Designing a minibinder against a bacterial thermonuclease family protein

This site on a bacterial thermonuclease family protein posed a mixed chemical problem. Its helices presented proline, tryptophan, valine and isoleucine beside charged and polar side chains, while its loops offered backbone groups. A binder had to cover the nonpolar surface without leaving polar groups buried and unpaired. All structures and outcomes described here came from computational prediction, with no laboratory measurement behind them.

Target sequence: LTGDSWSADAVTYRLYGVQACLRGTSFTNGHGLKRDCGEASLAMLVALTRDLRPQCYNAVEVPQTRTIFVFCAAIPTTGAGAGSRIDLGTALIATGFAFASLKPDGQPVHPPYWVAQEIAAQSKAGLWAFADLPDPNAIILKT

Starting binder sequence: NNNEYDEEPNFVPYFRDKAGNPHMLVARVRFHMTKEKGELTIFSVKGDADTPEVRAEAERFIRLLKEAFPKLWERFRRQ

A model of the two together, with the target as the first chain:
Amino acid sequence: LTGDSWSADAVTYRLYGVQACLRGTSFTNGHGLKRDCGEASLAMLVALTRDLRPQCYNAVEVPQTRTIFVFCAAIPTTGAGAGSRIDLGTALIATGFAFASLKPDGQPVHPPYWVAQEIAAQSKAGLWAFADLPDPNAIILKT
Amino acid sequence: NNNEYDEEPNFVPYFRDKAGNPHMLVARVRFHMTKEKGELTIFSVKGDADTPEVRAEAERFIRLLKEAFPKLWERFRRQ
Repeated sequence: LTGDSWSADAVTYRLYGVQACLRGTSFTNGHGLKRDCGEASLAMLVALTRDLRPQCYNAVEVPQTRTIFVFCAAIPTTGAGAGSRIDLGTALIATGFAFASLKPDGQPVHPPYWVAQEIAAQSKAGLWAFADLPDPNAIILKT
Repeated sequence: NNNEYDEEPNFVPYFRDKAGNPHMLVARVRFHMTKEKGELTIFSVKGDADTPEVRAEAERFIRLLKEAFPKLWERFRRQ
């Protein structure tokens, strides 16, 4: 569905505390071409899910909208980070392809993700490399 | 109550070296925040290789973490 959600058996699963770039918004890449920002986030979610094969667990269930907010993580057995818990939300945000969700009052839903975002932004990681990045939190809070 | 946050998250930053090879760090920390106190503890930042480039990135991540955490605490104590 998006860079922070997917569907299975008529249930929408969303990463708790993660906000993907919105489909229908765009950024200008390093070659001067407009690219859909939501599709960039989605592509990274697909790639990381494929590579990490994470297990997910429920954080918040919202039956009224058939939505389950989850955390997803893997503990690799080989390679870099073997034996360490790798959180999917943190990986998406640290690579610069997702954002830390904010509550209506502007506070982060999950503080560690906000720190990951701040670091990604200062590092110009991923989408943060582009000056016209369409910040989804600013767009969502406006509505 | 929303007046205290005390958790021990892991961060797993990825980066590529000059040769294009992917690398990973694992940082284990504690965030402890109240309206009176914002405390960052860094237990470890370990890279996947023992090279100068990976060590430099670990040091850079520690610096960035120390710069970012006070901003988080400032937002926290304003609620």

The binder had 79 residues, so any residue numbered 80 or higher belonged to the target. Its first two strands lay against target residues including I86, P112 and V115, while its helix ran along W114, E118 and I119. Each variant was made from, and compared with, the working design, meaning the best binder so far.

The edit E67K left predicted binding essentially unchanged. Glutamate and lysine alike only grazed target Q122, which suggests that charge mattered little at this peripheral helix position. The edit was not kept.

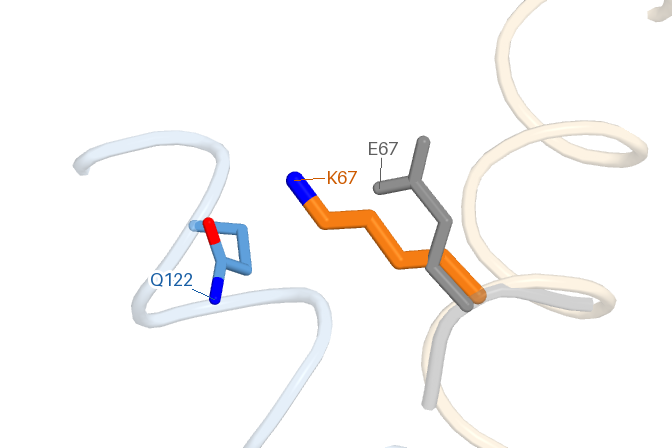
E67K beside target Q122, with the old side chain in gray, the new one in orange and target residues in blue. Dashes in these pictures mark polar contacts in a single prediction; the text follows the consensus of the predictions, so the two can differ.

The variant with R60S, F61V and L65Y greatly underperformed in silico. The shorter helix side chains gave up R60's hydrogen bond to target S123 and F61's contact with I119. Tyrosine still reached I119, but the binder shifted. Poorer coverage of that isoleucine plausibly contributed.

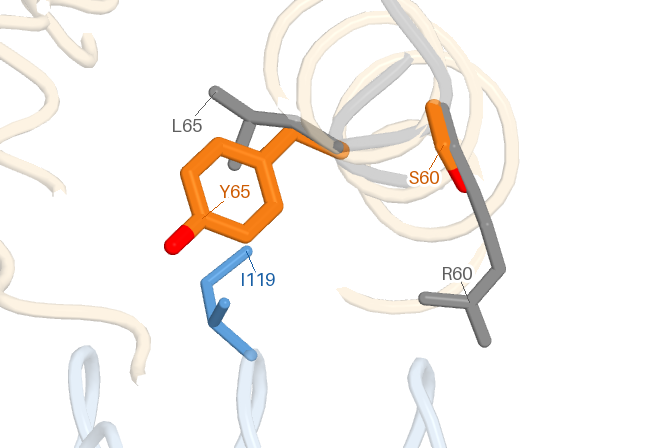
L65Y and R60S near target I119, with the old binder superimposed on the new pose.

Combining D48F, L64K and L72I sharply reduced predicted binding. Previously, binder loop residue D48 had touched target A80, helix residue L64 had met I119 and Q122, and L72 had rested against P111, W114 and V115. The variant could not be placed reliably, so its contacts offered no explanation.

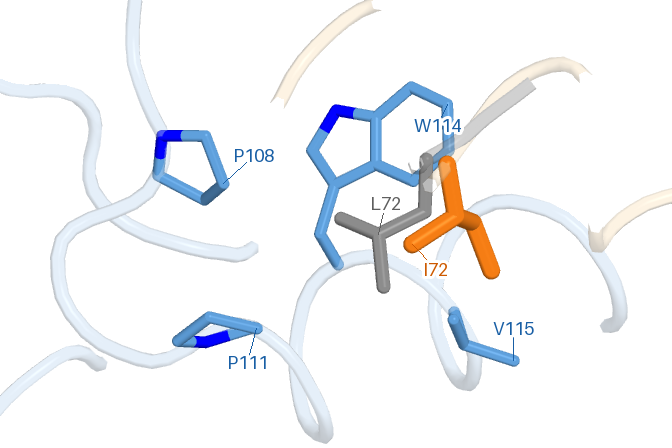
L72I with target P108, P111, W114 and V115, the variant superimposed on the earlier pose.

With Y5H, L65M and F76L, predicted binding fell steeply. On the first strand, histidine retained tyrosine's contact with target P111 but lost P112, as did binder F11. In the helix, M65 added V115 and L76 reached P108 and P111. These gains may not have offset the looser fit around P112.

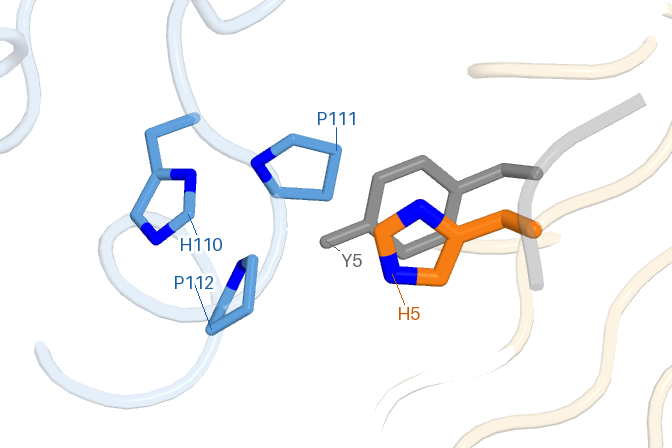
Y5H beside target H110, P111 and P112.

The P13L variant outperformed the starting binder in silico and became the working design. Proline had made no lasting target contact, and leucine only brushed I119 and S123. Elsewhere, binder V26 gained target A80, G81 and I86, while some other contacts lapsed. Proline restricts the backbone and lacks an amide hydrogen, so replacing it may have let the first strand settle more favorably.

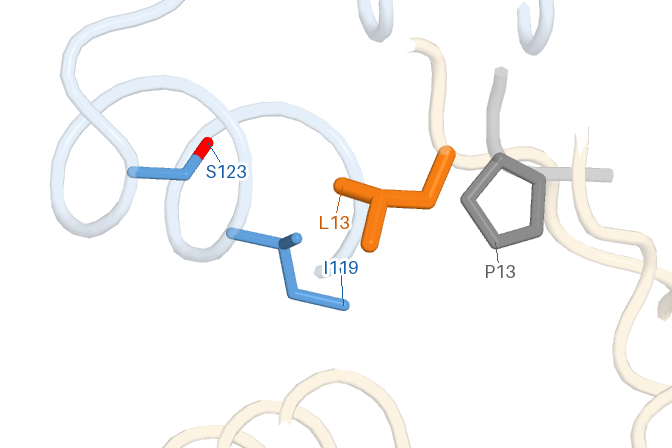
P13L near target I119 and S123.

Together, Y5I, M24L and L72D greatly reduced predicted binding. Binder position 5 lost target P111, while position 24 remained marginal. Aspartate occupied leucine's place against P111, W114 and V115, where shielding a carboxylate from water was probably costly. The same neighbors can surround very different chemistry.

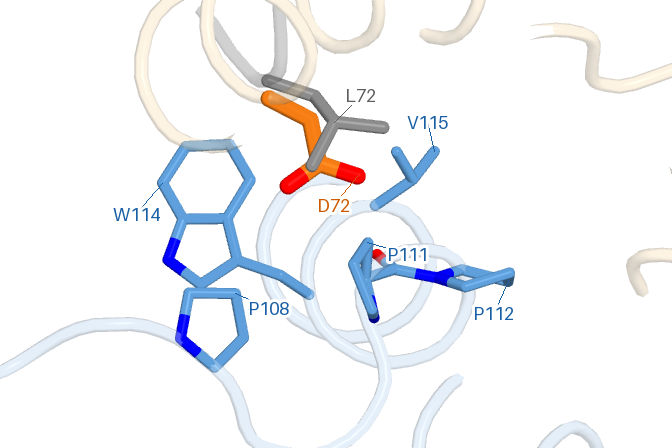
L72D among target P108, P111, P112, W114 and V115.

The variant carrying R28K, R60S and L65F underperformed in silico. Binder position 28 still skimmed target S84, serine lost a faint contact with S123, and phenylalanine reached V115 as well as I119. These contacts did not clearly explain the decline.

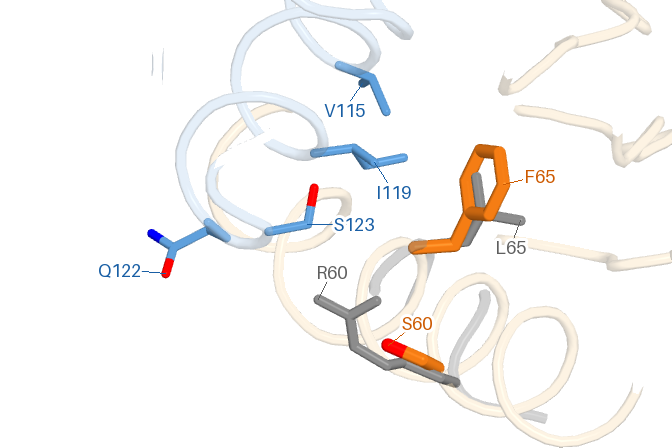
L65F and R60S with target V115, I119, Q122 and S123.

The edits F11W, Y14I and L65V left predicted binding much reduced. Tryptophan gave up target A116 and reached T90 and I119. On the same strand, isoleucine kept T95 but lost tyrosine's contact with A94, while V65 still met I119. The large ring or either smaller side chain could have spoiled the fit.

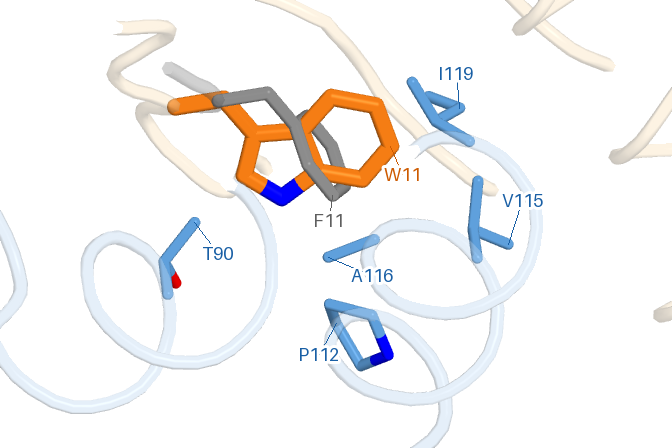
F11W among target T90, P112, V115, A116 and I119.

On its own, F76N reduced predicted binding. Both side chains made only glancing contact with target Q107, so the cause was not evident at the interface. Asparagine is a poor helix former and may have weakened the end of the binder helix.

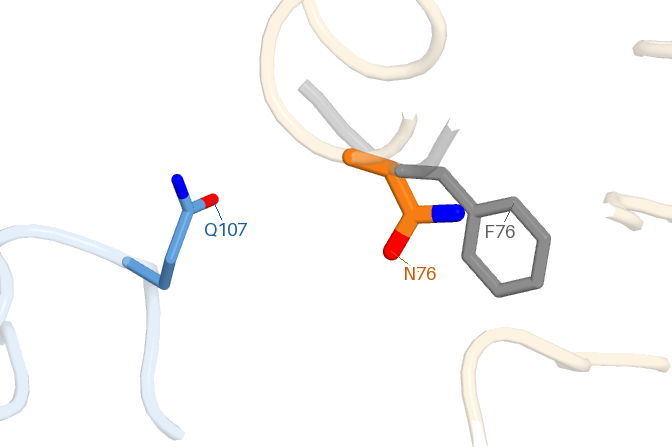
F76N beside target Q107.

The single edit P9V underperformed in silico. Valine lay against target P112 just as proline had, and other binder strand residues gained contacts. Nothing in those changes accounted for the loss.

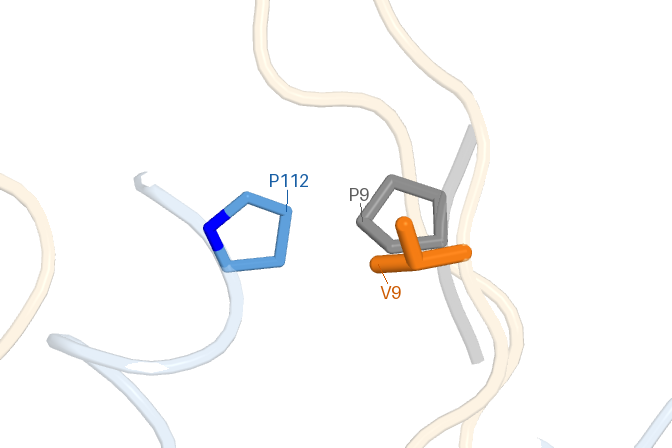
P9V beside target P112.

When P9Q, L13I and F61W were combined, predicted binding dropped sharply. Glutamine retained target P112, isoleucine lost leucine's light touch on I119 and S123, and tryptophan added A94 to the I119 contact. A polar amide against proline or excess bulk at position 61 might have been responsible.

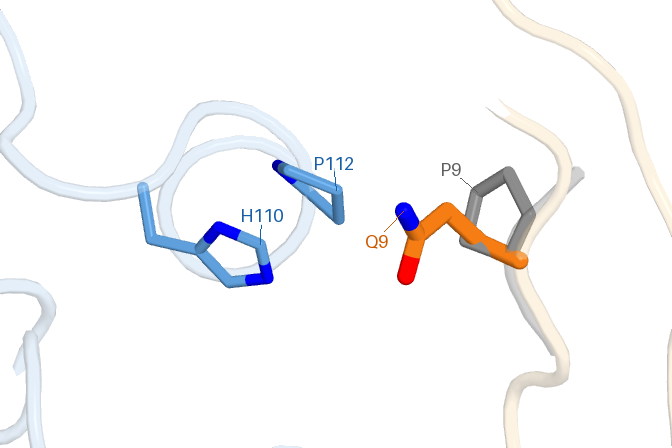
P9Q near target H110 and P112.

The combination of M24L, K71E and L72R reduced predicted binding. Binder L24 settled against target A80, but E71 lost lysine's contact with W114 and its salt bridge to E118, and R72 left the P111, W114 and V115 patch. Glutamate probably repelled E118, while arginine's charge seemed ill suited to that nonpolar surface.

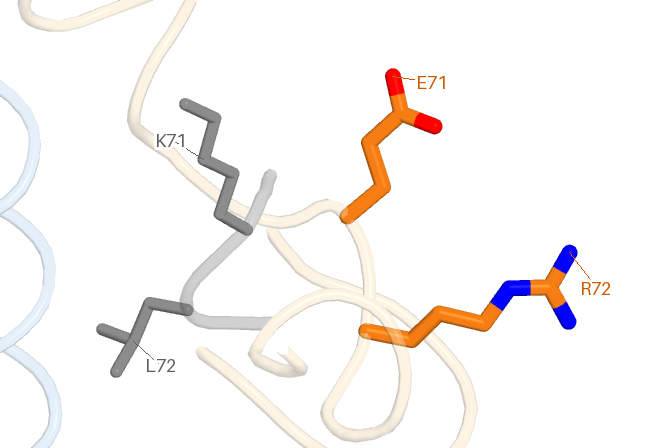
L72R and K71E, with the old binder superimposed on the new pose and no target residue near enough to draw.

The Q79L variant underperformed the working design in silico. Either side chain at the binder's terminus touched target Q107. Glutamine may have suited this polar neighbor better, although the contacts themselves showed no difference.

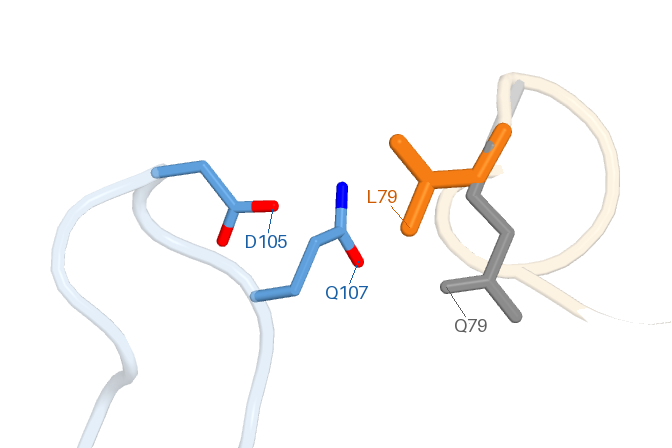
Q79L near target D105 and Q107.

With L25F, predicted binding stayed about level. Leucine on the second strand had grazed target A80, whereas phenylalanine found no consistent partner. Gains and losses elsewhere apparently balanced, and the working design still carried only P13L.

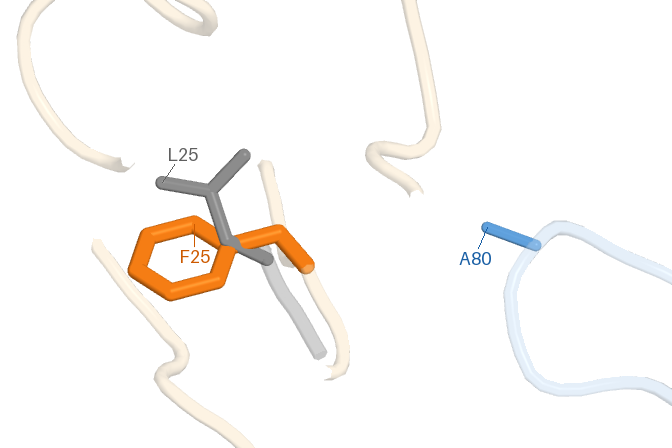
L25F with target A80.

The edits P9V, F11Q and E57A improved predicted binding, and all three entered the working design. Phenylalanine's packing against target P112, V115 and A116 gave way to a hydrogen bond from glutamine to the P112 backbone. Nearby, binder V12 gained T90 and A94, and Y14 gained A91. Position 9 still touched P112, and helix position 57 stayed out of contact. Because P9V alone had underperformed, the gain presumably required F11Q, E57A or both. A strand reseated by the hydrogen bond was one plausible explanation.

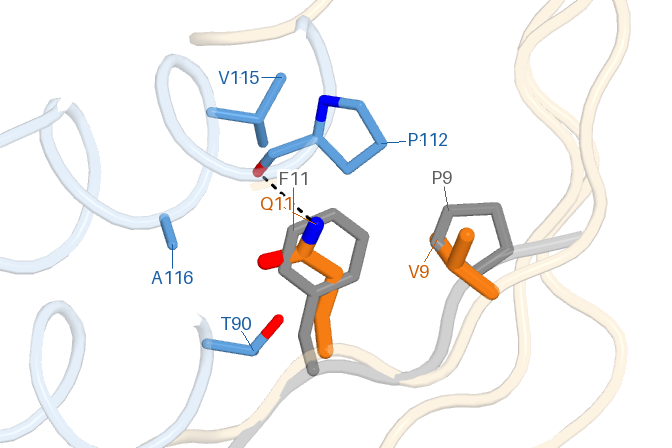
F11Q and P9V with target T90, P112, V115 and A116.

Introducing A68F made no appreciable difference in silico, and the edit was not kept. Alanine had touched target E118, and phenylalanine also reached I119 and Q122. However, binder K71 lost its salt bridge to E118, perhaps cancelling the added packing.

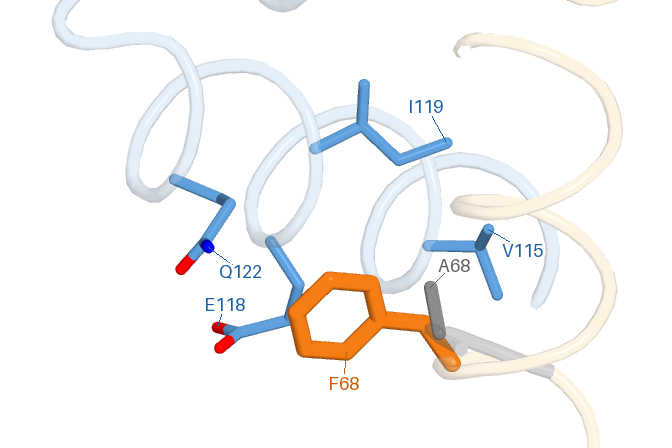
A68F among target V115, E118, I119 and Q122.

The best design overall carried P9V, F11Q, P13L and E57A. It far outperformed the starting binder in silico, and its interface was predicted with confidence.

Final binder sequence: NNNEYDEEVNQVLYFRDKAGNPHMLVARVRFHMTKEKGELTIFSVKGDADTPEVRAAAERFIRLLKEAFPKLWERFRRQ

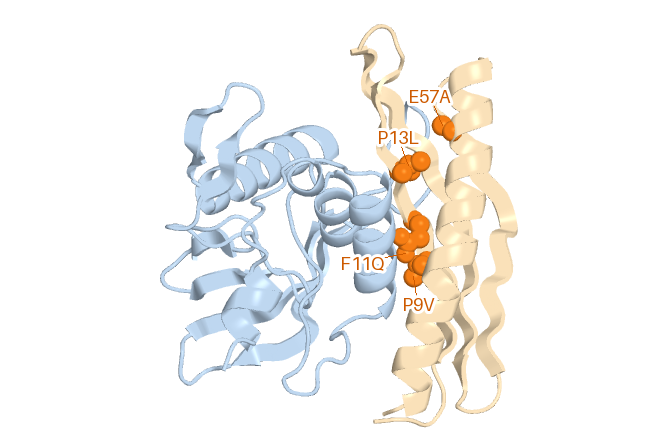
The final complex, with the target in pale blue, the binder in pale orange and side chains that differ from the start as orange spheres.

For this target, the predictions favored a nonpolar binder face edged with polar partners. On the helix, that meant F61, L64 and L65 around target I119, and L72 against P111, W114 and V115. Beside them, binder K71 paired with E118, and R75 hydrogen-bonded to G106 and Q107. On the first strand, the favored arrangement placed Y5 and V9 against the target prolines, a hydrogen bond donor at position 11, leucine at 13, and V12 and Y14 over the surface from I86 to T95.

The predictions argued against charge at binder position 72, an acid at 71, asparagine at 76 and leucine at 79. Every variant that replaced L65 or L72 underperformed, although those edits, like K71E, always came with others. Extra aromatic bulk brought no predicted gain, even where it touched more of the target.